# Substitutions in a nanobody against a Methylocystis DUF2019 protein

The target is a DUF2019 domain-containing protein from Methylocystis, possibly just one domain of it. Its site is almost entirely helical, with hydrophobic side chains set among polar and charged ones.

Target sequence: MPAKKRSPFAWIIIERFRQSAKVADFGYQQEDHAMQLAGLRAVDRAAKQLDLVCGPDGRLELVPLLDDPDLSVAVFAAGYLVKRMPERALAVLNDIEQRGHVEVRMTAGSILRRYKKGELDM

Starting nanobody (VHH): QVQLQESGGGLVQPGGSLRLSCAASGSIFGIHFVGWYRQPPGKQREWVATIIGVDNKLYADSVKGRFAISRDNAKNTVYLQMNDLKPEDTAVYYCNAHESGSESWGQGTQVTVSS

Backbone model:
Amino acid sequence: MPAKKRSPFAWIIIERFRQSAKVADFGYQQEDHAMQLAGLRAVDRAAKQLDLVCGPDGRLELVPLLDDPDLSVAVFAAGYLVKRMPERALAVLNDIEQRGHVEVRMTAGSILRRYKKGELDM
Amino acid sequence: QVQLQESGGGLVQPGGSLRLSCAASGSIFGIHFVGWYRQPPGKQREWVATIIGVDNKLYADSVKGRFAISRDNAKNTVYLQMNDLKPEDTAVYYCNAHESGSESWGQGTQVTVSS
């Protein structure tokens, strides 16, 4: 499906989402909780900025990130999309939970458990 | 693999300021990130700040509002401006450049905050 013309703000916000997911993953790998938490907060802010700035379907700007080769990006994109497009996002989350490195497997598992319980706040 | 060299450390009184520099021997800018870490005496290394791309900057809660990270692409250099320094900021400060599966560290520069 061809991409619509995007707001310049969408491109900046999507890139900040990608970058911040990598920071969170690296913080986890380094056992640096402060870095991990700062990354997680920044990921959340970026996703919510899309909702605010890019119209009622702004969160869907994350869809291309479901195919990102960096699983730390794909796992968060899937988490922030799962309530809106569960079929594709769940497929990504299940795959990462089975075959990802430790951090992304744990993240995928946590998202999947909370989603199934109706407790996901993303 | 890029080589990193820190400079700008020293002895400063509480409330003072220092600016650290991290000079790179090759391009480290783009979607990859460059950060500052510190190792206080007798403690484990801890993250301080990271800059990603041009202006995406993240800080540890302990330095937020006092430290500012920036970059000069023409000089391949990342800076850490440290204001309102406190004795707990005493540490060896390390620069790090990270890209998926690859990272570089500098040798460190000592910052001592003491009256």
């Amino acid at each position: 499906m061809p991409a619509k013309k995007r707001s310049p703000f969408a491109w900046i916000i999507i890139e900040r989402f990608r970058q911040s997911a990598k920071v969170a993953d690296f913080g986890y790998q380094q056992e640096d909780h402060a870095m991990q938490l700062a990354g997680l907060r920044a990921v959340d802010r970026a996703a919510k900025q899309l909702d605010l700035v890019c119209g009622p379907d702004g969160r869907l700007e994350l869809v291309p990130l479901l195919d990102d080769p960096d699983l730390s990006v794909a796992v968060f994109a899937a988490g922030y999309l799962v309530k809106r497009m569960p079929e594709r996002a769940l497929a990504v989350l299940n795959d990462i939970e089975q075959r990802g490195h430790v951090e992304v497997r744990m993240t995928a598992g946590s998202i999947l458990r909370r989603y199934k319980k109706g407790e996901l706040d993303m | 693999q890029v080589q990193l060299q820190e400079s700008g450390g020293g002895l400063v009184q509480p409330g003072g300021s220092l600016r650290l520099s991290c000079a790179a021997s090759g391009s480290i800018f783009g979607i990859h990130f460059v950060g500052w870490y510190r190792q206080p005496p007798g403690k484990q290394r801890e993250w301080v700040a990271t800059i990603i791309g041009v202006d995406n900057k993240l800080y540890a809660d302990s330095v937020k509002g006092r430290f500012a990270i920036s970059r000069d692409n023409a000089k391949n250099t990342v800076y850490l401006q440290m204001n309102d320094l406190k004795p707990e900021d005493t540490a060896v400060y390390y620069c790090n450049a990270h890209e998926s599966g690859s990272e570089s560290w500098g040798q460190g520069t000592q910052v001592t905050v003491s009256s």

Numbering runs sequentially along each chain, with no antibody scheme applied. Nothing here has been assayed: structures and binding effects are all model predictions.

In the starting complex, the binder's CDR1 residue F33 lies against target K22, V23, F26 and M35, and H98 in CDR3 also meets F26. From CDR2, I52 covers target Q19 and V23, D55 forms a salt bridge with R16, N56 hydrogen-bonds to Q19, and L58 rests on V23. In the framework, W47 covers target A34, M35 and A38, while D61 pairs with R41. Every substitution below is in the binder.

## Candidate 1: I52->L

The I52->L variant is predicted to lose affinity for the target. Leucine keeps the size and hydrophobicity of the isoleucine over target Q19 and V23, but branches one carbon farther out. The variant has no reliable pose, so contacts cannot explain the loss.

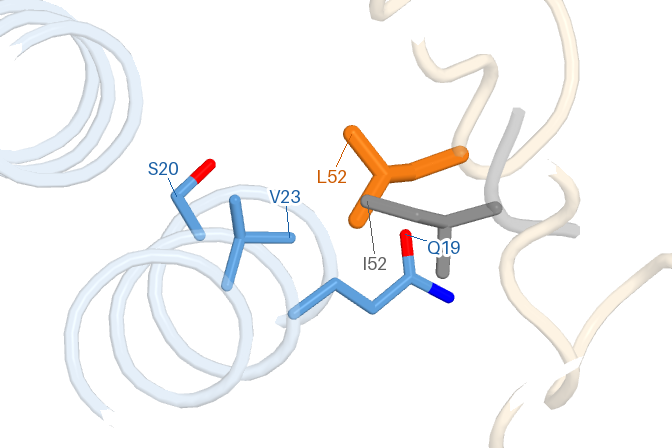
I52->L near target Q19, S20 and V23, with the old side chain gray, the new one orange and target residues blue. Only one of the repeated predictions is pictured each time, with dashes for its possible hydrogen bonds; a bond that most other predictions lack is treated as absent in the text.

## Candidate 2: F33->E

With F33->E, predicted binding is far worse. A carboxylate replaces the ring that lies against target K22, V23, F26 and M35, and no dependable pose emerges. Burying charge on this largely nonpolar surface is probably costly, even with a lysine nearby.

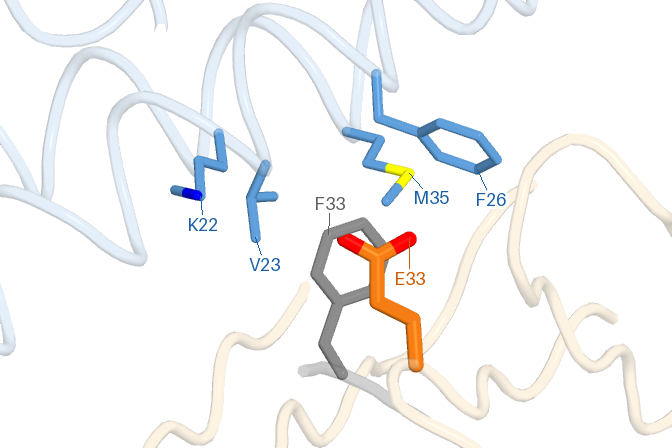
F33->E with target K22, V23, F26 and M35.

## Candidate 3: D55->N

Modelled with the target, the D55->N variant appears to be a weaker binder. Asparagine keeps aspartate's shape but lacks the charge for a salt bridge with target R16. That may account for the loss, though the variant's placement is uncertain.

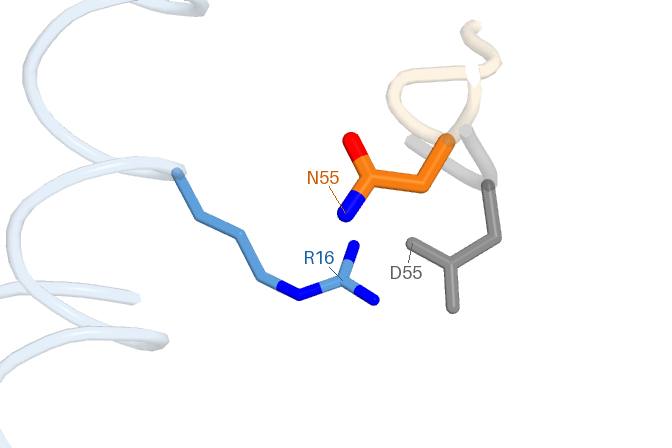
D55->N beside target R16.

## Candidate 4: L58->V

Predicted binding by the L58->V variant trails that of the running best, still the starting design. The shorter valine may fall short of target V23, which leucine touches, but there is no trustworthy pose to confirm this.

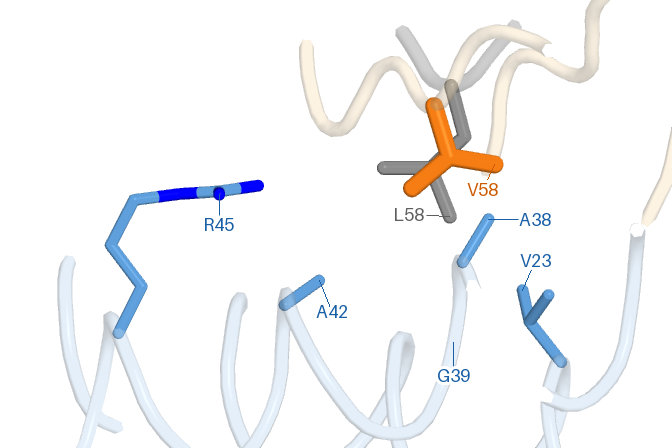
L58->V facing target V23, A38, G39, A42 and R45.

## Candidate 5: L58->F

Of the running best and the L58->F variant, the better predicted binder is the variant. Where leucine meets only target V23, phenylalanine also reaches S20, A38, G39 and A42, and binder T50 gains contact with target M35. These small target residues seem to leave a hollow that a ring fills well, consistent with valine's poorer showing. L58->F is carried forward.

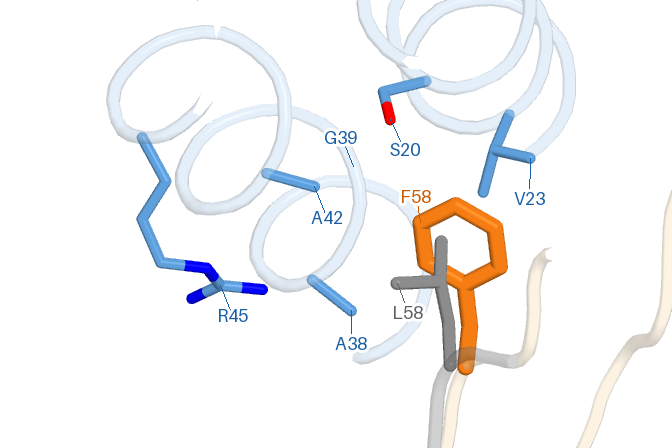
L58->F among target S20, V23, A38, G39, A42 and R45.

## Candidate 6: H32->D, V54->T and E103->Q

Together, H32->D, V54->T and E103->Q are expected to gain affinity. Binder positions 32 and 54 make no consistent target contact before or after. In CDR3, E103 only grazes target F26 and Q30, whereas Q103 settles against F26. Meanwhile, binder F33 loses target V23 and M35, and N56 packs less against Q19.

A neutral amide may suit the F26 ring better than a carboxylate, but no substitution is isolated here. All three join the running best.

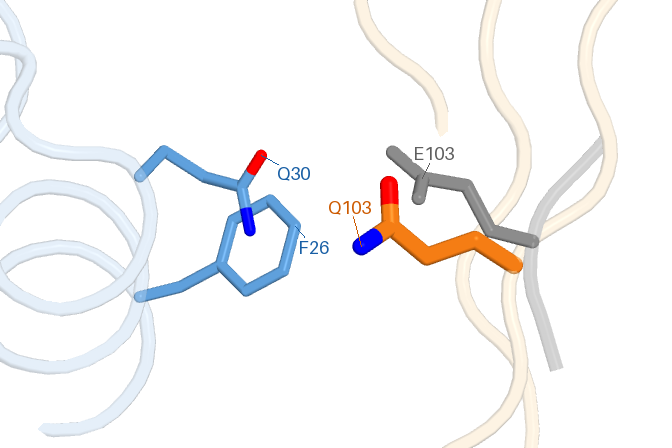
E103->Q beside target F26 and Q30.

## Candidate 7: F33->G

The F33->G variant comes out with worse predicted binding. Glycine gives up the ring's contact with target F26, probably leaving a gap. Binder I52 picks up target K22 and V23, but binder D32 comes near target D70, a potentially repulsive pairing.

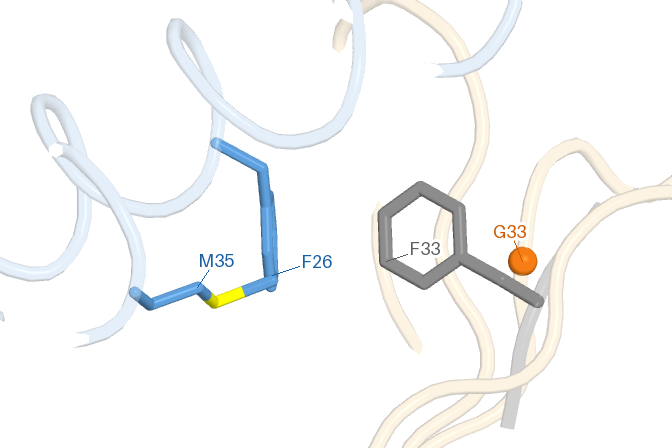
F33->G with target F26 and M35.

## Candidate 8: F33->Y, D55->Y and N56->G

In the modelled complex, F33->Y, D55->Y and N56->G make a seemingly weaker binder. Y33 keeps target F26 and adds packing and a backbone hydrogen bond at K22. Y55 trades the R16 salt bridge for contact with target E15, while G56 bonds to Q19 through its backbone.

Elsewhere, binder W47 loses its hydrogen bond to target D32, F58 leaves A38, Q103 leaves F26, and binder K64 approaches the like-charged target R45. The cost cannot be assigned to one substitution.

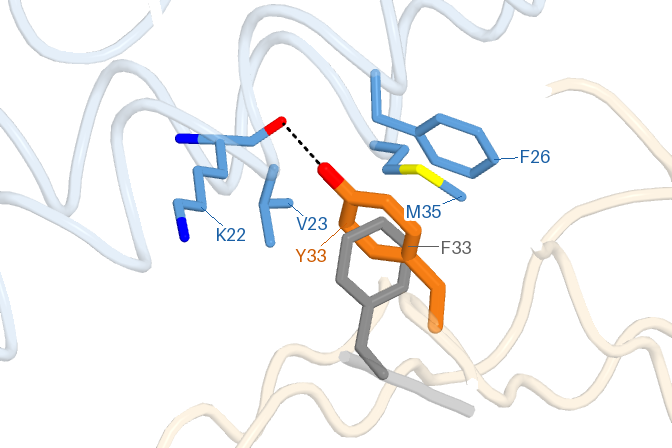
F33->Y with target K22, V23, F26 and M35.

## Candidate 9: I52->E

Computed binding by the I52->E variant falls far behind the running best. Glutamate still lies against target Q19, but the binder loses its D55 salt bridge, its N56 hydrogen bond and F58's contact with target S20. New packing at target K22, V23 and M35 does not compensate. A charge may be poorly tolerated in this snug position.

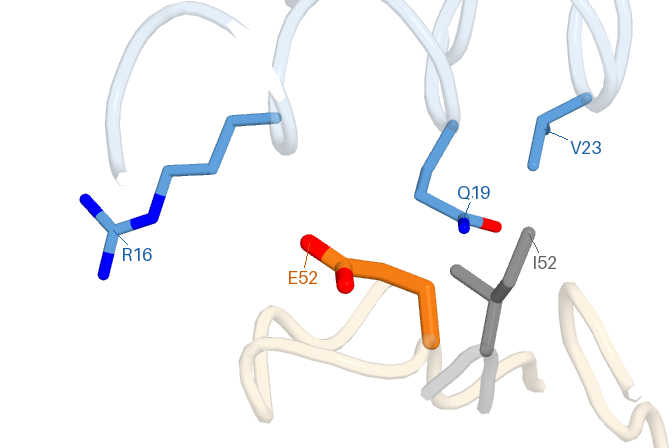
I52->E near target R16, Q19 and V23.

## Candidate 10: I52->L, G53->D and N56->T

Between the running best and the variant with I52->L, G53->D and N56->T, the prediction favors the running best. L52 keeps target Q19, D53 makes a backbone hydrogen bond to it where glycine only skims it, and T56 switches its hydrogen bond from Q19 to R16. Binder D32 gains a salt bridge with target R18, but D55 loses R16, and F58 loses S20 and A38. The new polar contacts apparently do not cover the combined cost.

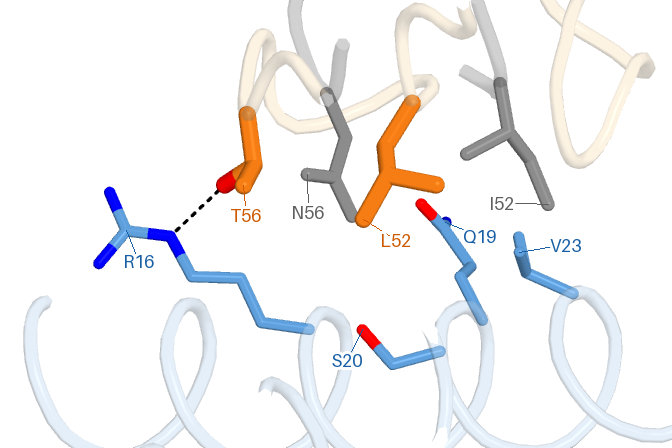
I52->L and N56->T with target R16, Q19, S20 and V23.

## Candidate 11: F58->E

The F58->E variant should lose affinity, according to the model. Glutamate keeps target A38 and forms a salt bridge with target R45, but gives up S20, V23 and A42. Binder N56 also loses its bond to Q19. Filling the hollow seems worth more than pairing charges at its edge.

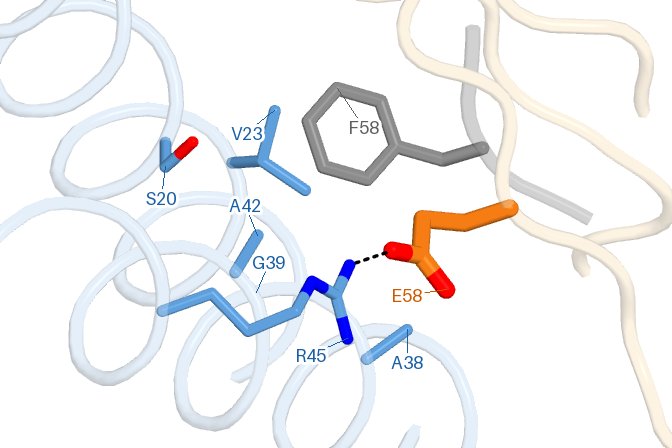
F58->E among target S20, V23, A38, G39, A42 and R45.

## Candidate 12: F33->I, F58->Y and Q103->L

With F33->I, F58->Y and Q103->L, the expected result is much worse binding. Both side chains changed against target F26 become aliphatic, and the ring in the hollow gains a hydroxyl. The model cannot place this variant reliably, so the responsible change is unknown.

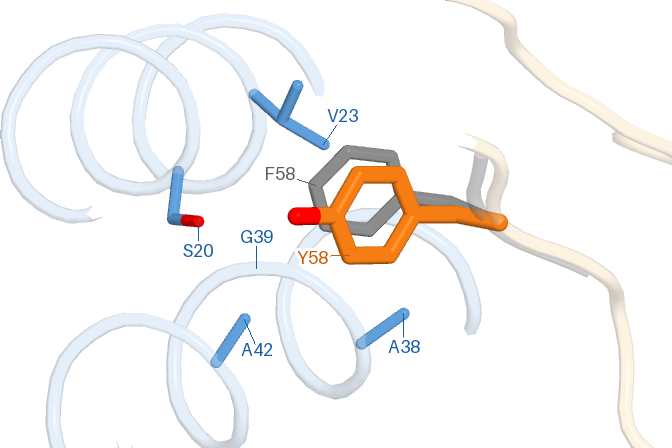
F58->Y, overlaid on the earlier design's pose, with target S20, V23, A38, G39 and A42.

## Candidate 13: F33->E

Modelled on the current background, F33->E again looks like a far weaker binder. The ring against target F26 is gone, and no convincing pose forms. Glutamate fares worse than glycine does on this background, suggesting that charge adds a penalty beyond the missing ring.

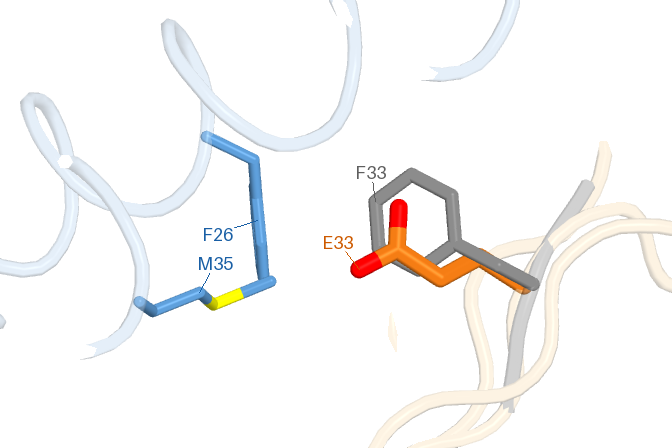
F33->E, overlaid on the earlier design's pose, with target F26 and M35.

## Candidate 14: D55->E, N56->W and Q103->W

Predicted binding with D55->E, N56->W and Q103->W lags far behind the running best. The acid paired with target R16 lengthens, and bulky indoles replace the amides at target Q19 and F26. Crowding is plausible, but the pose is too uncertain to show it.

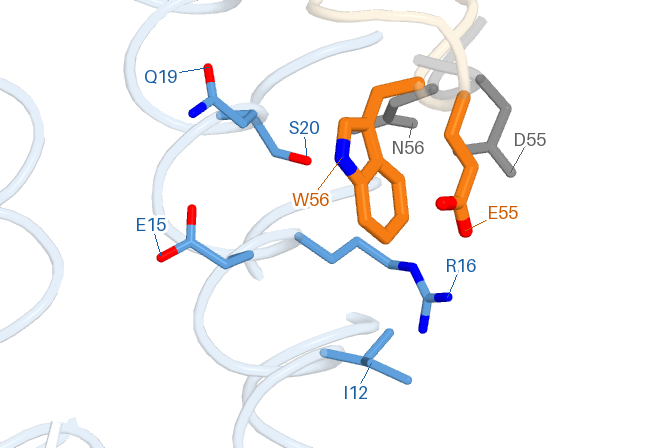
N56->W and D55->E near target I12, E15, R16, Q19 and S20.

## Candidate 15: F33->Y

Set against the F33->Y variant, the running best is the better predicted binder. Tyrosine keeps target F26 and adds K22 and V23, while binder I52 and N56 gain packing against K22 and Q19, respectively. These contacts do not explain the loss, though the hydroxyl may be costly to bury.

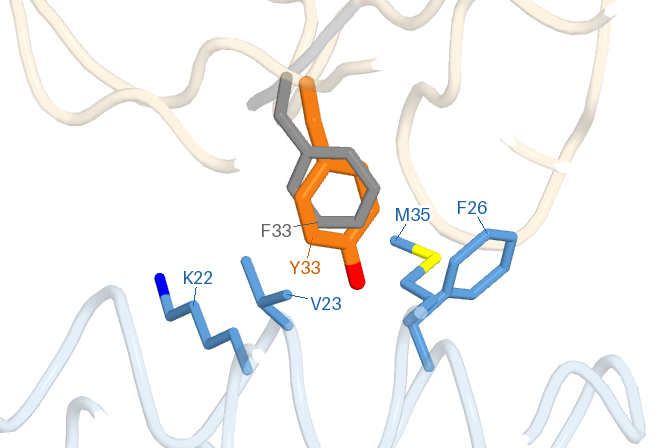
F33->Y against target K22, V23, F26 and M35.

## Candidate 16: I52->L

On the current background, I52->L is predicted to gain a great deal of affinity. Leucine lies against target Q19, as isoleucine does. Binder F33 recovers target V23 and M35, and binder D32 meets K22. The D55 salt bridge, the N56 hydrogen bond and F58's contact with target S20 disappear.

Leucine's shape may let F33 seat more fully. Those same losses accompany I52->E, so they alone cannot decide the outcome. Since I52->L is unfavorable in the starting design, its benefit evidently depends on the substitutions adopted since. Its gain here also implicates G53->D, N56->T or both in candidate 10's loss. I52->L is carried forward.

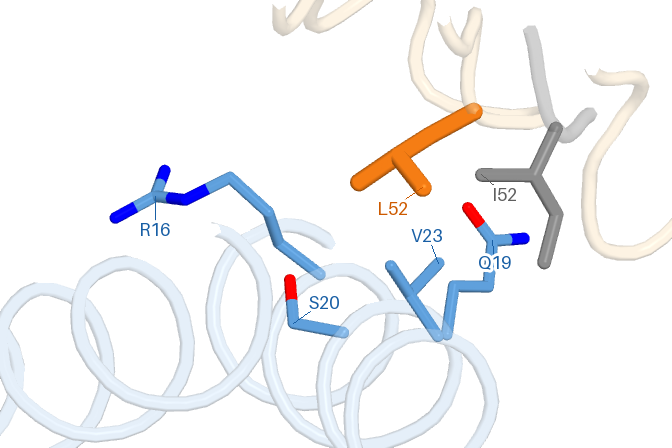
I52->L with target R16, Q19, S20 and V23.

## Candidate 17: F33->D, G53->T and H98->W

The variant with F33->D, G53->T and H98->W binds far worse in the prediction and has no credible pose. It puts an acid on the hydrophobic patch, adds a branched side chain where the G53 backbone bonds to target Q19, and enlarges a ring against target F26. The glutamate results make F33->D a suspect, but it is not isolated.

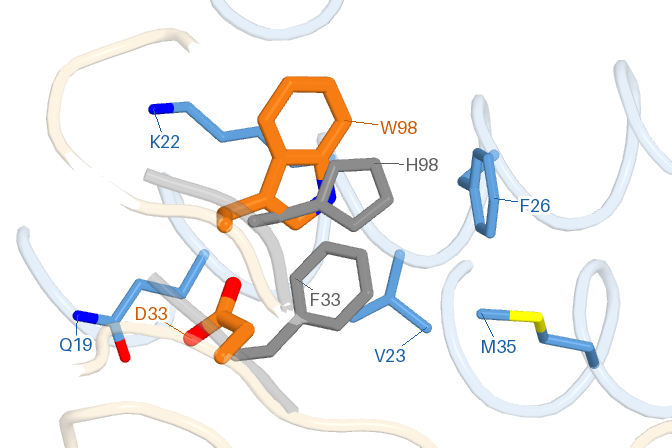
F33->D and H98->W, overlaid on the earlier design's pose, with target Q19, K22, V23, F26 and M35.

## Candidate 18: L52->V, G53->L and N96->G

Modelled together, L52->V, G53->L and N96->G give what appears to be a much weaker binder. V52 still meets target Q19, but L53 only brushes it, without glycine's backbone hydrogen bond. In CDR3, G96 gives up asparagine's contact with target F26. Binder F58 regains target S20, while Y37 loses M35 and T54 loses I12 and R16. Both parts of the interface seem to loosen, with no single cause identifiable.

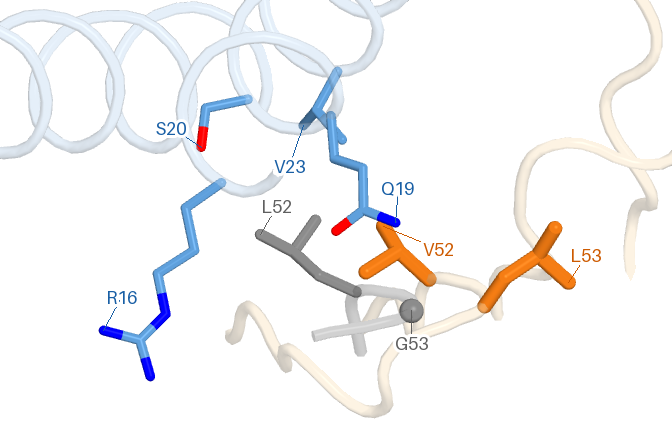
L52->V and G53->L near target R16, Q19, S20 and V23.

## What the predictions favor

The best design overall is candidate 16, carrying H32->D, I52->L, V54->T, L58->F and E103->Q. It has a confidently modelled interface and far better predicted binding than the start.

Final sequence: QVQLQESGGGLVQPGGSLRLSCAASGSIFGIDFVGWYRQPPGKQREWVATILGTDNKFYADSVKGRFAISRDNAKNTVYLQMNDLKPEDTAVYYCNAHESGSQSWGQGTQVTVSS

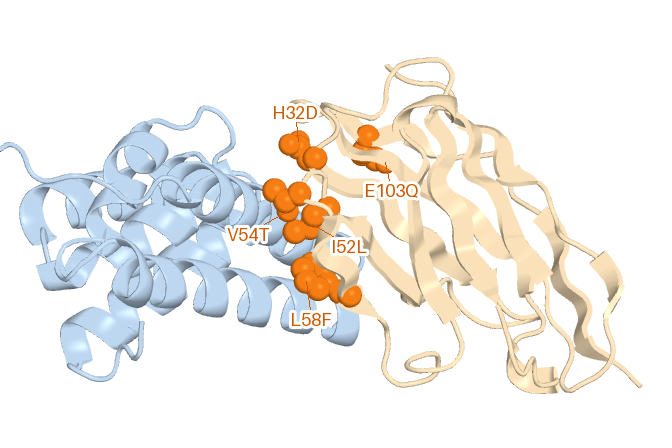
The final complex, with the target pale blue, the binder pale orange and side chains that differ from the start as orange spheres.

The predictions favor close packing around target V23, F26 and M35. Binder position 33 does best as phenylalanine, ahead of tyrosine, glycine and especially glutamate. Binder Y37, N96, H98, Q103 and W105 complete the enclosure of F26, and W47 covers target A34, M35 and A38. Position 58 also favors phenylalanine, here against target A38 and A42, over smaller aliphatic residues or an acid.

At target Q19, the preferred arrangement is leucine at binder 52, given the other adopted substitutions, followed by G53 and T54, both hydrogen-bonded to Q19. Glycine is the cautious choice at 53, although its replacements appear only in combinations. At the rim, binder D32 pairs with target K22 and binder R45 bonds to target Q30, while the D55 salt bridge to R16 is absent from the final complex.

The changes to avoid are acids at binder positions 33, 52 and 58, and trading hydrophobic packing for a peripheral salt bridge. Even a conservative swap needs checking again once the surrounding design changes.